# Fitting a nanobody to a STAS/SEC14 domain

A phenylalanine sits on an outer strand of this target, next to a helix that mixes oily and polar side chains. Strand and helix together form our site on a STAS/SEC14 domain-containing protein from Pseudoalteromonas xiamenensis.

Target: MPHRERPFFYTTEFEKESLLLRAKATGHGKAEEVKQMFDVLTLIAKENNLTKLLINVEELTLDYSSEKMIDILYHIEQQHLDISIARIINQNEFKNDLIELFAEKHNLKIKNFTCEAPAIEWLNSQ

Starting nanobody: QVQLQESGGGLVQPGGSLRLSCAASGDILRILQMGWYRQAPGHQRELVAVKTDGLPPSYTESVKGRFTISRDNARKMVYLQMNSLKPEDTAVYYCNAVIEQLRGGKYVSAQYWGQGTQVTVSS

Co-folded model of the target and the binder:
């Protein structure tokens, strides 16, 4: 039997009036799957001059080590994106804190929120 | 339940063309996003082209100008026209879609994958 309880997948939606790219990720995400999702979202944003990305990760379990999580964050940094990323989380836990600390140290516009309203306000202020 | 089925793969000479098709069936309210991915032996699956509702299509750099993604909403078909094919385009090509459904009076969406179709460009 596979160890995986819920397969990873995500959905993407573009809000034209606000120029906002939305995603919702669910399930047990392996490092390669999460990296691929991000590569897709950032390609769309870059090619369309979108600067605001809202990703709902409330139902996502990061099924990989902190080392691989840092590798993904370095991958994002290397793309030199002019994109702000708001992550909607269900709680603050170690991996979410690590992402925000990395973003702060590396001047990446990535921030965690528990509600959409403050996340959208933050995206609009960037 | 939604199903995606690819077709149109095959063997082609360098410089040739192929048109891949992806037929979507099942309870489909809308297709929010559609895309094509590929996986060569020994490599990770990579994005080729993606079309998000409300935006122009986006293409990975290696296929830009050679490949065109399109759809026929009446027939619930998604296409990938591949021109000027190169040996490095050899891979299994997968259709992917984000599809909105009406389930129990609620709008829900999910991502679906096809089974893949082989494209071989012989040098």

All structures and binding effects here are computed, not measured in a lab. Numbering runs sequentially along each chain, without an antibody scheme.

Initially, the binder's framework lies along the target's helix, CDR2 reaches that phenylalanine, Phe14, and CDR3 meets the strand at Phe9 to Thr11. Each round applies script-chosen swaps to the best binder so far, the template.

## Round 1: Ser58→Phe + Ser109→Glu

In CDR2, Ser58 rests against the target's Leu43 and Glu47. In CDR3, Ser109 grazes the target's Thr11.

Predicted binding is far worse than the template's. No reliable pose emerges, so we can only guess that the ring crowds the helix or the new charge suits the strand poorly.

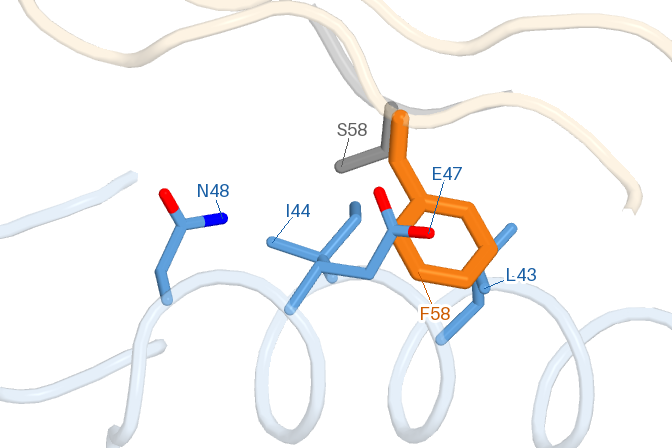
Ser58→Phe laid onto the template's pose near the target's Leu43, Ile44, Glu47 and Asn48, with the old side chain gray, the new one orange and target residues blue. Here and below, any dashes link polar atoms that lie close in one sampled model; the discussion ignores those that don't recur across predictions.

## Round 2: Tyr59→Val + Ser109→Gln

CDR2's Tyr59 only brushes the target's Leu43 and Glu47, as Ser109 does Thr11.

This variant is predicted to engage the target far less tightly, again without a convincing pose. Position 109 may lack room for a long side chain, though losing the tyrosine could equally be responsible.

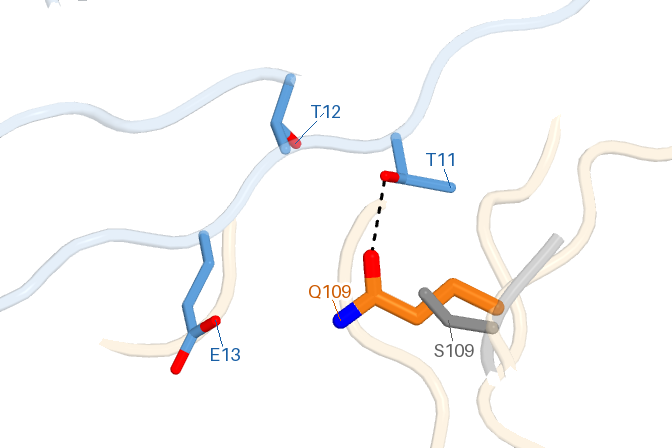
Ser109→Gln beside the target's Thr11, Thr12 and Glu13.

## Round 3: Thr52→Ile + Ala110→Glu

Thr52, in CDR2, skims the target's Phe14 and Ile44, while CDR3's Ala110 sits against its Phe9.

The short version: likely no change in predicted binding. Ile52 packs against the target's Ile44, but Glu110 hardly reaches Phe9, and the binder's Val98 and Gln111 lose their strand contacts. Gains and losses may cancel, and the template stays.

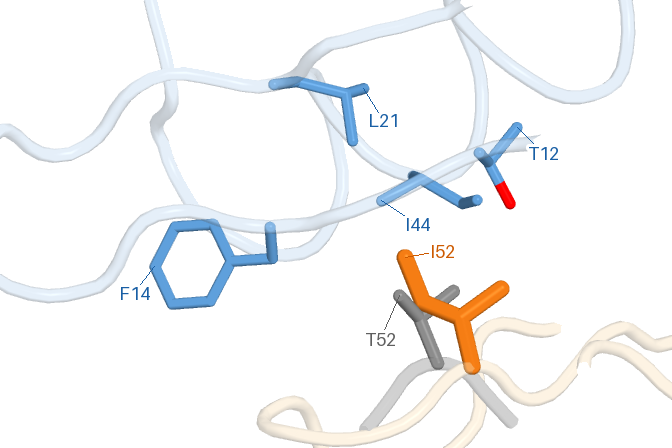
Thr52→Ile among the target's Thr12, Phe14, Leu21 and Ile44.

## Round 4: Ile99→Val + Gln111→Met

Both are CDR3 positions. Ile99 has no lasting contact with the target, and Gln111 leans on its Tyr10.

The modelled grip tightens, and this becomes the template. Met111 touches both Phe9 and Tyr10 of the target, plausibly because a flexible, nonpolar chain fits well against aromatic rings. Val99 still makes no steady contact, but could help indirectly.

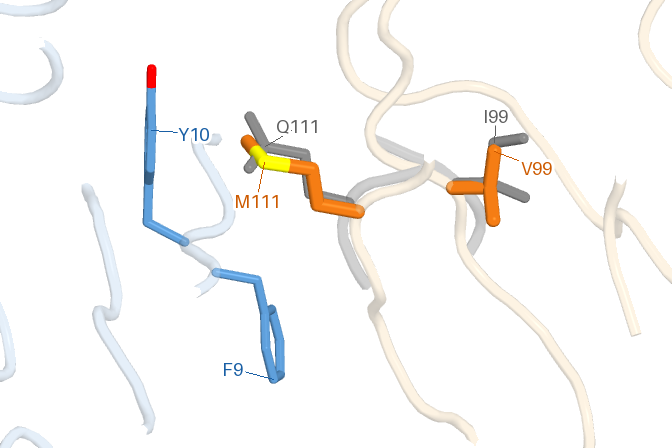
Gln111→Met and Ile99→Val, with the target's Phe9 and Tyr10.

## Round 5: Thr52→Ile + Gly54→Leu

Thr52 lightly touches the target's Thr12, Phe14 and Ile44. Nearby, Gly54 grazes Phe14.

Modelling suggests the binder retains its affinity, leaving the template unchanged. Ile52 packs on the target's Thr12, which also gains hydrogen bonds from the binder's Gln33, while Leu54 remains peripheral. Meanwhile Leu55 lets go of the target's Leu50, and Ser109 of its Thr11, in what looks like an even trade.

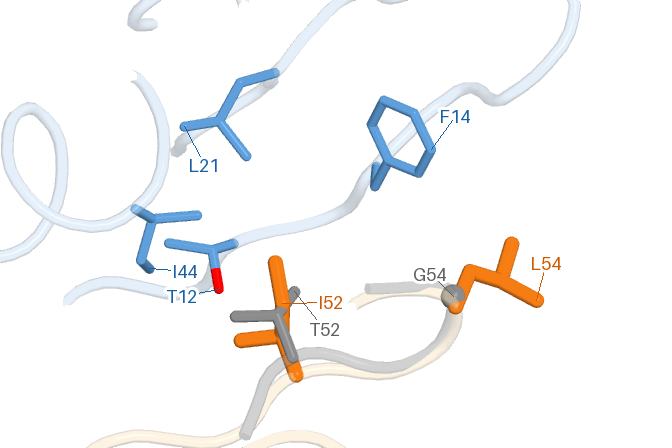
Thr52→Ile and Gly54→Leu near the target's Thr12, Phe14, Leu21 and Ile44.

## Round 6: Arg30→Lys + Met111→Gln

CDR1's Arg30 sits just within reach of the target's Glu13. Met111 covers its Phe9 and Tyr10.

The pair is predicted to hinder binding severely, and no dependable pose remains. That fits a useful role for methionine, but the starting design held a pose with Gln111, so the shorter lysine may share the blame.

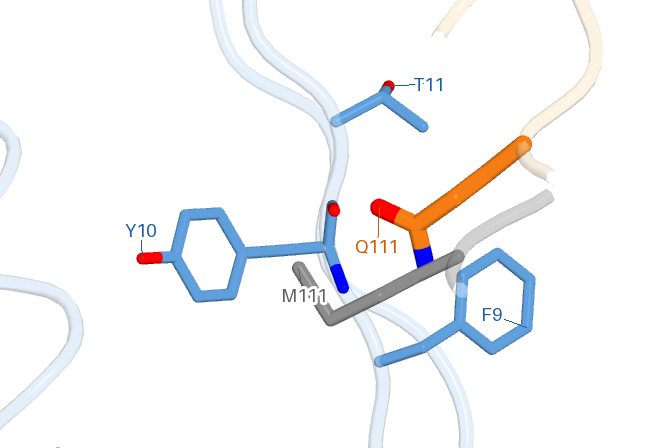
Met111→Gln beside the target's Phe9, Tyr10 and Thr11.

## Round 7: Ser58→Thr + Glu100→Arg

Ser58 touches the target's Leu43 and hydrogen-bonds to its Glu47. CDR3's Glu100 makes no steady contact.

Predicted binding is better than the template's, and both swaps carry forward. Thr58 gives up the hydrogen bond but packs on the target's Leu43 and Ile44. Arg100 forms a salt bridge with the target's Glu13, which the binder's Leu32 now touches too. An added methyl by an oily patch and a positive charge by an acid could each contribute.

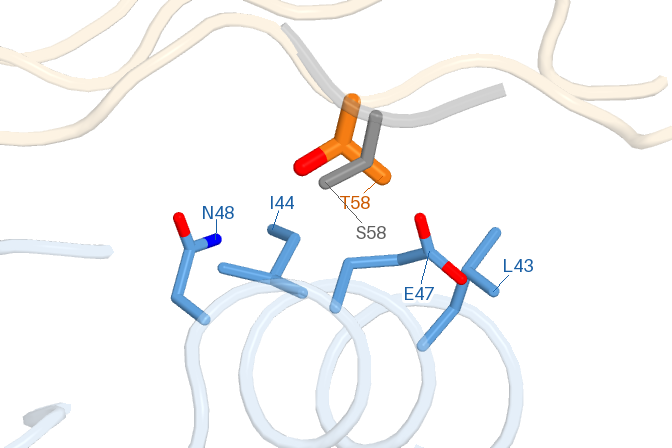
Ser58→Thr against the target's Leu43, Ile44, Glu47 and Asn48.

## Round 8: Leu55→Ile + Ser109→Pro

CDR2's Leu55 nestles among the target's Phe14, Asn48 and Leu50. Ser109 now rests on its Thr11.

The variant is expected to engage far less tightly, and has no trustworthy pose. Isoleucine branches closer to the backbone than leucine, and proline constrains the backbone itself, so either might spoil the fit.

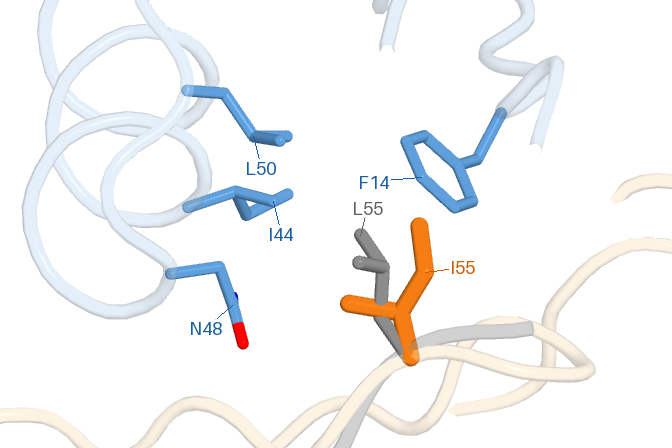
Leu55→Ile laid onto the template's pose, with the target's Phe14, Ile44, Asn48 and Leu50.

## Round 9: Pro56→Arg + Tyr59→Phe

These CDR2 residues make only glancing contacts, Pro56 with the target's Asn48 and Tyr59 with its Leu43.

In short, the prediction is little change, so the template stands. Arg56 hydrogen-bonds to the backbone of the target's Glu47, and packs against its Asn48 with a further hydrogen bond from its own backbone. Phe59 still just brushes Leu43. The contacts don't explain why these additions bring no gain.

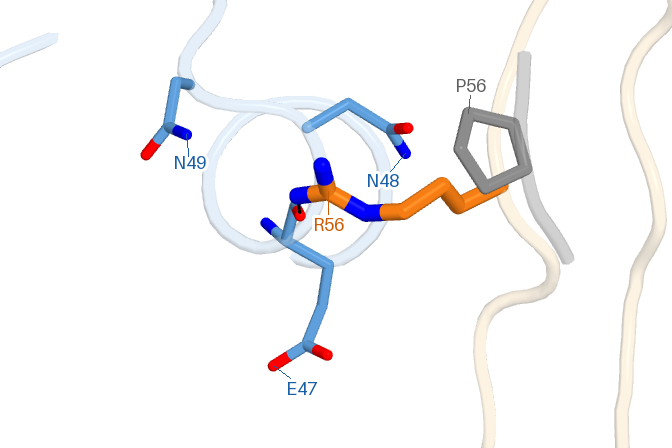
Pro56→Arg near the target's Glu47, Asn48 and Asn49.

## Round 10: Gly54→Gln + Leu55→Ile

Gly54 grazes the target's Phe14, while Leu55 spans its Phe14, Asn48 and Leu50.

The predicted grip loosens sharply. Gln54 stays marginal, and Ile55 keeps Phe14 but trades Asn48 and Leu50 for Ile44. The binder's Arg30, Leu32 and Arg100 all lose the target's Glu13, despite new contacts at its Thr12 and Gln36. With Round 8, this casts suspicion on isoleucine's shape at 55.

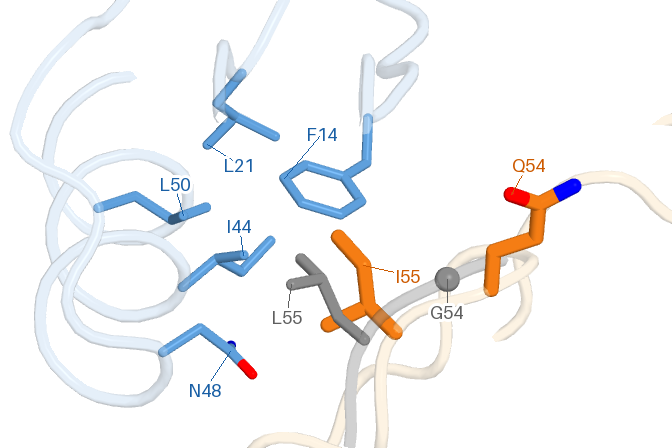
Leu55→Ile and Gly54→Gln among the target's Phe14, Leu21, Ile44, Asn48 and Leu50.

## Round 11: Thr52→Val + Ala110→Leu

Thr52 skims the target's Phe14 and Ile44, and Ala110 now only brushes its Phe9 and Thr11.

Modelling suggests the binder loses affinity. Val52 packs on the target's Thr12 and Glu13, Leu110 on its Phe9, and the binder's Gln33 hydrogen-bonds to Thr12. However, Arg30 loses the salt bridge it has formed with Glu13, and Ser109 leaves Thr11. Those losses may outweigh the extra packing.

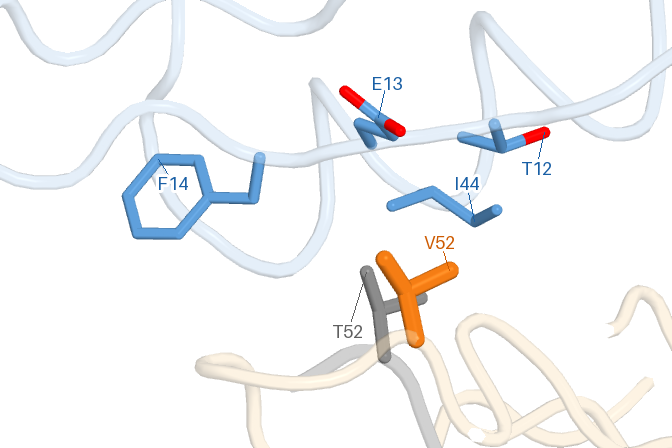
Thr52→Val beside the target's Thr12, Glu13, Phe14 and Ile44.

## Round 12: Thr52→Tyr + Tyr59→Asp

Both old residues touch the target lightly, Thr52 at Phe14 and Ile44, and Tyr59 at Leu43.

These swaps greatly hinder predicted binding. The binder adopts a different pose, with Tyr52 hydrogen-bonded to the target's Asp39 and packed on Val40, and Asp59 out of steady contact. Tyrosine may be too bulky at 52, or position 59 may need its ring, as Rounds 2 and 9 would also suggest.

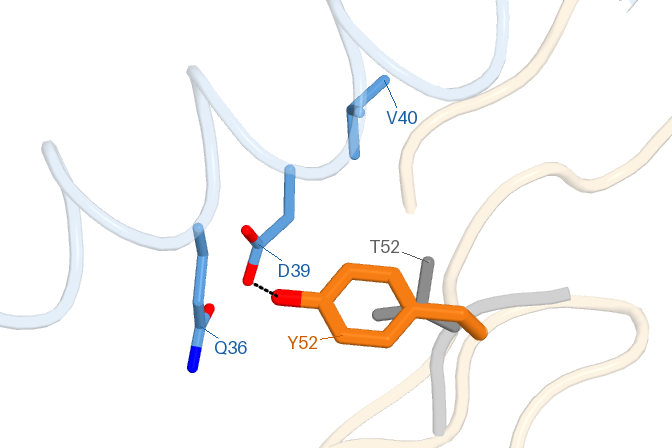
Thr52→Tyr near the target's Gln36, Asp39 and Val40, with the old binder laid onto the new pose.

## Round 13: Thr52→Gln + Leu55→His

Thr52 and Leu55 share the target's Phe14, with Thr52 also grazing Ile44 and Leu55 reaching Asn48 and Leu50.

Computed binding is worse than the template's, and the pose is again different. Gln52 packs on the target's Gln36 and hydrogen-bonds to its backbone, while His55 lies against Asp39. Two larger polar side chains probably suit the oily patch around Phe14 poorly.

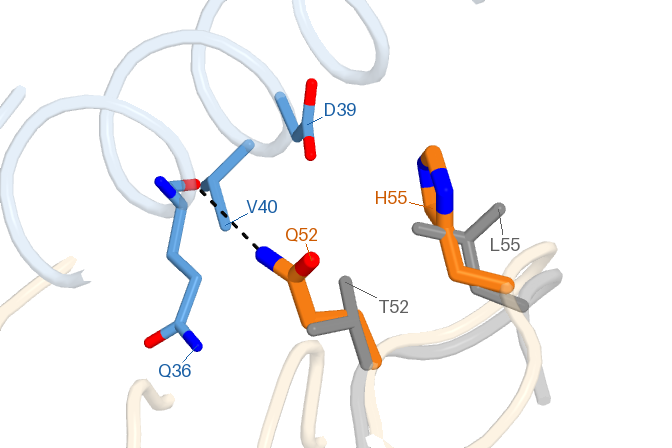
Leu55→His and Thr52→Gln near the target's Gln36, Asp39 and Val40, with the old binder laid onto the new pose.

## Round 14: Leu55→Phe + Thr58→Ser

Leu55 contacts the target's Phe14, Asn48 and Leu50, and Thr58 covers its Leu43 and Ile44.

This binder is predicted to hold the target far less tightly. Phe55 settles against the target's Phe14, Leu21 and Ile44, and Ser58 against Leu43 and Glu47. The pose shifts: Met111 gains the target's Phe8, but Arg30 and Leu32 lose its Glu13, and the binder's Gln44 loses its contact with the target's Glu32. The bigger ring may pull the binder out of register, though the lost methyl could matter too.

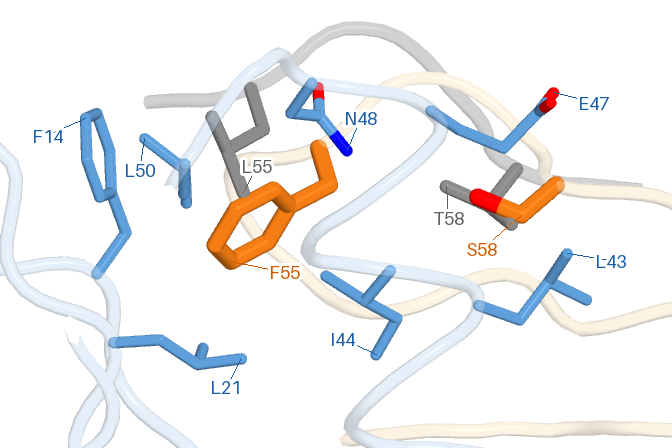
Leu55→Phe and Thr58→Ser with the target's Phe14, Leu21, Leu43, Ile44, Glu47, Asn48 and Leu50.

## Round 15: Asp53→Glu + Val98→Gln

CDR2's Asp53 brushes the target's Phe14, and CDR3's Val98 rests on its Thr11.

The short version: likely better binding in the model, making this the template. Gln98 keeps the Thr11 contact and hydrogen-bonds to the target's Tyr10 and Thr12 backbone, plus the Thr12 side chain. The binder's Leu32 and Tyr37 pick up Thr11 and Gln36, respectively. Glu53 remains peripheral, so an amide pairing with exposed strand backbone is the likelier, though unproven, explanation.

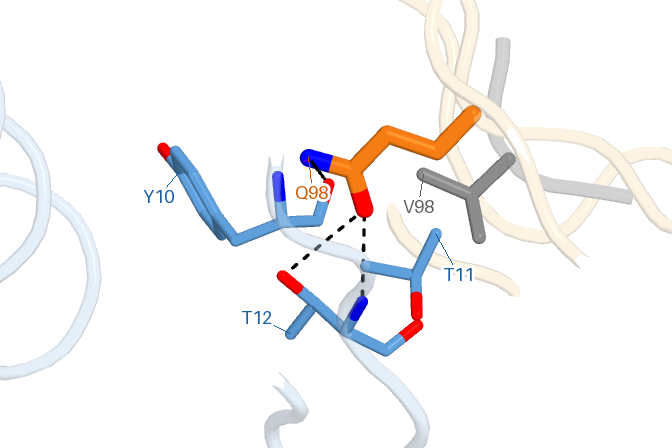
Val98→Gln beside the target's Tyr10, Thr11 and Thr12.

## What this target wants

The best design comes from Round 15 and carries Asp53→Glu + Ser58→Thr + Val98→Gln + Ile99→Val + Glu100→Arg + Gln111→Met. Its predicted binding is far better than the starting design's, with a confidently modelled interface.

Final nanobody: QVQLQESGGGLVQPGGSLRLSCAASGDILRILQMGWYRQAPGHQRELVAVKTEGLPPTYTESVKGRFTISRDNARKMVYLQMNSLKPEDTAVYYCNAQVRQLRGGKYVSAMYWGQGTQVTVSS

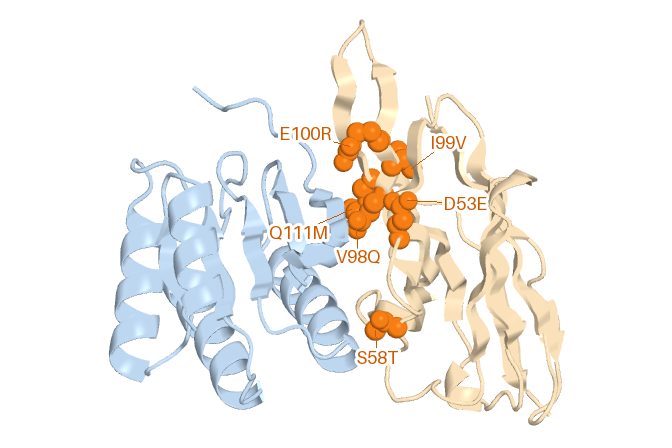
The final complex, with the target pale blue, the binder pale orange and side chains changed from the start as orange spheres.

Along the target's strand, the predictions favor flexible, nonpolar Met111 against Phe9 and Tyr10, the amide of Gln98 against the backbone, and positive Arg100 opposite Glu13. The binder's Leu32 and small Ser109 add packing at Thr11.

Toward the helix, they favor Leu55 among the target's Phe14, Asn48 and Leu50, and compact Thr58 over its Leu43 and Ile44. The unedited binder residues Tyr37, Arg45, Leu47 and Val50 hold the target's Gln36, Val40 and Ile44, while Lys64 pairs with its Glu47.

Since swaps came in pairs, individual effects remain inferred. Still, the predictions argue against replacing the binder's Leu55 or Ser109, putting large polar side chains at 52, removing the ring at 59, or gaining packing at the expense of contacts with the target's Glu13.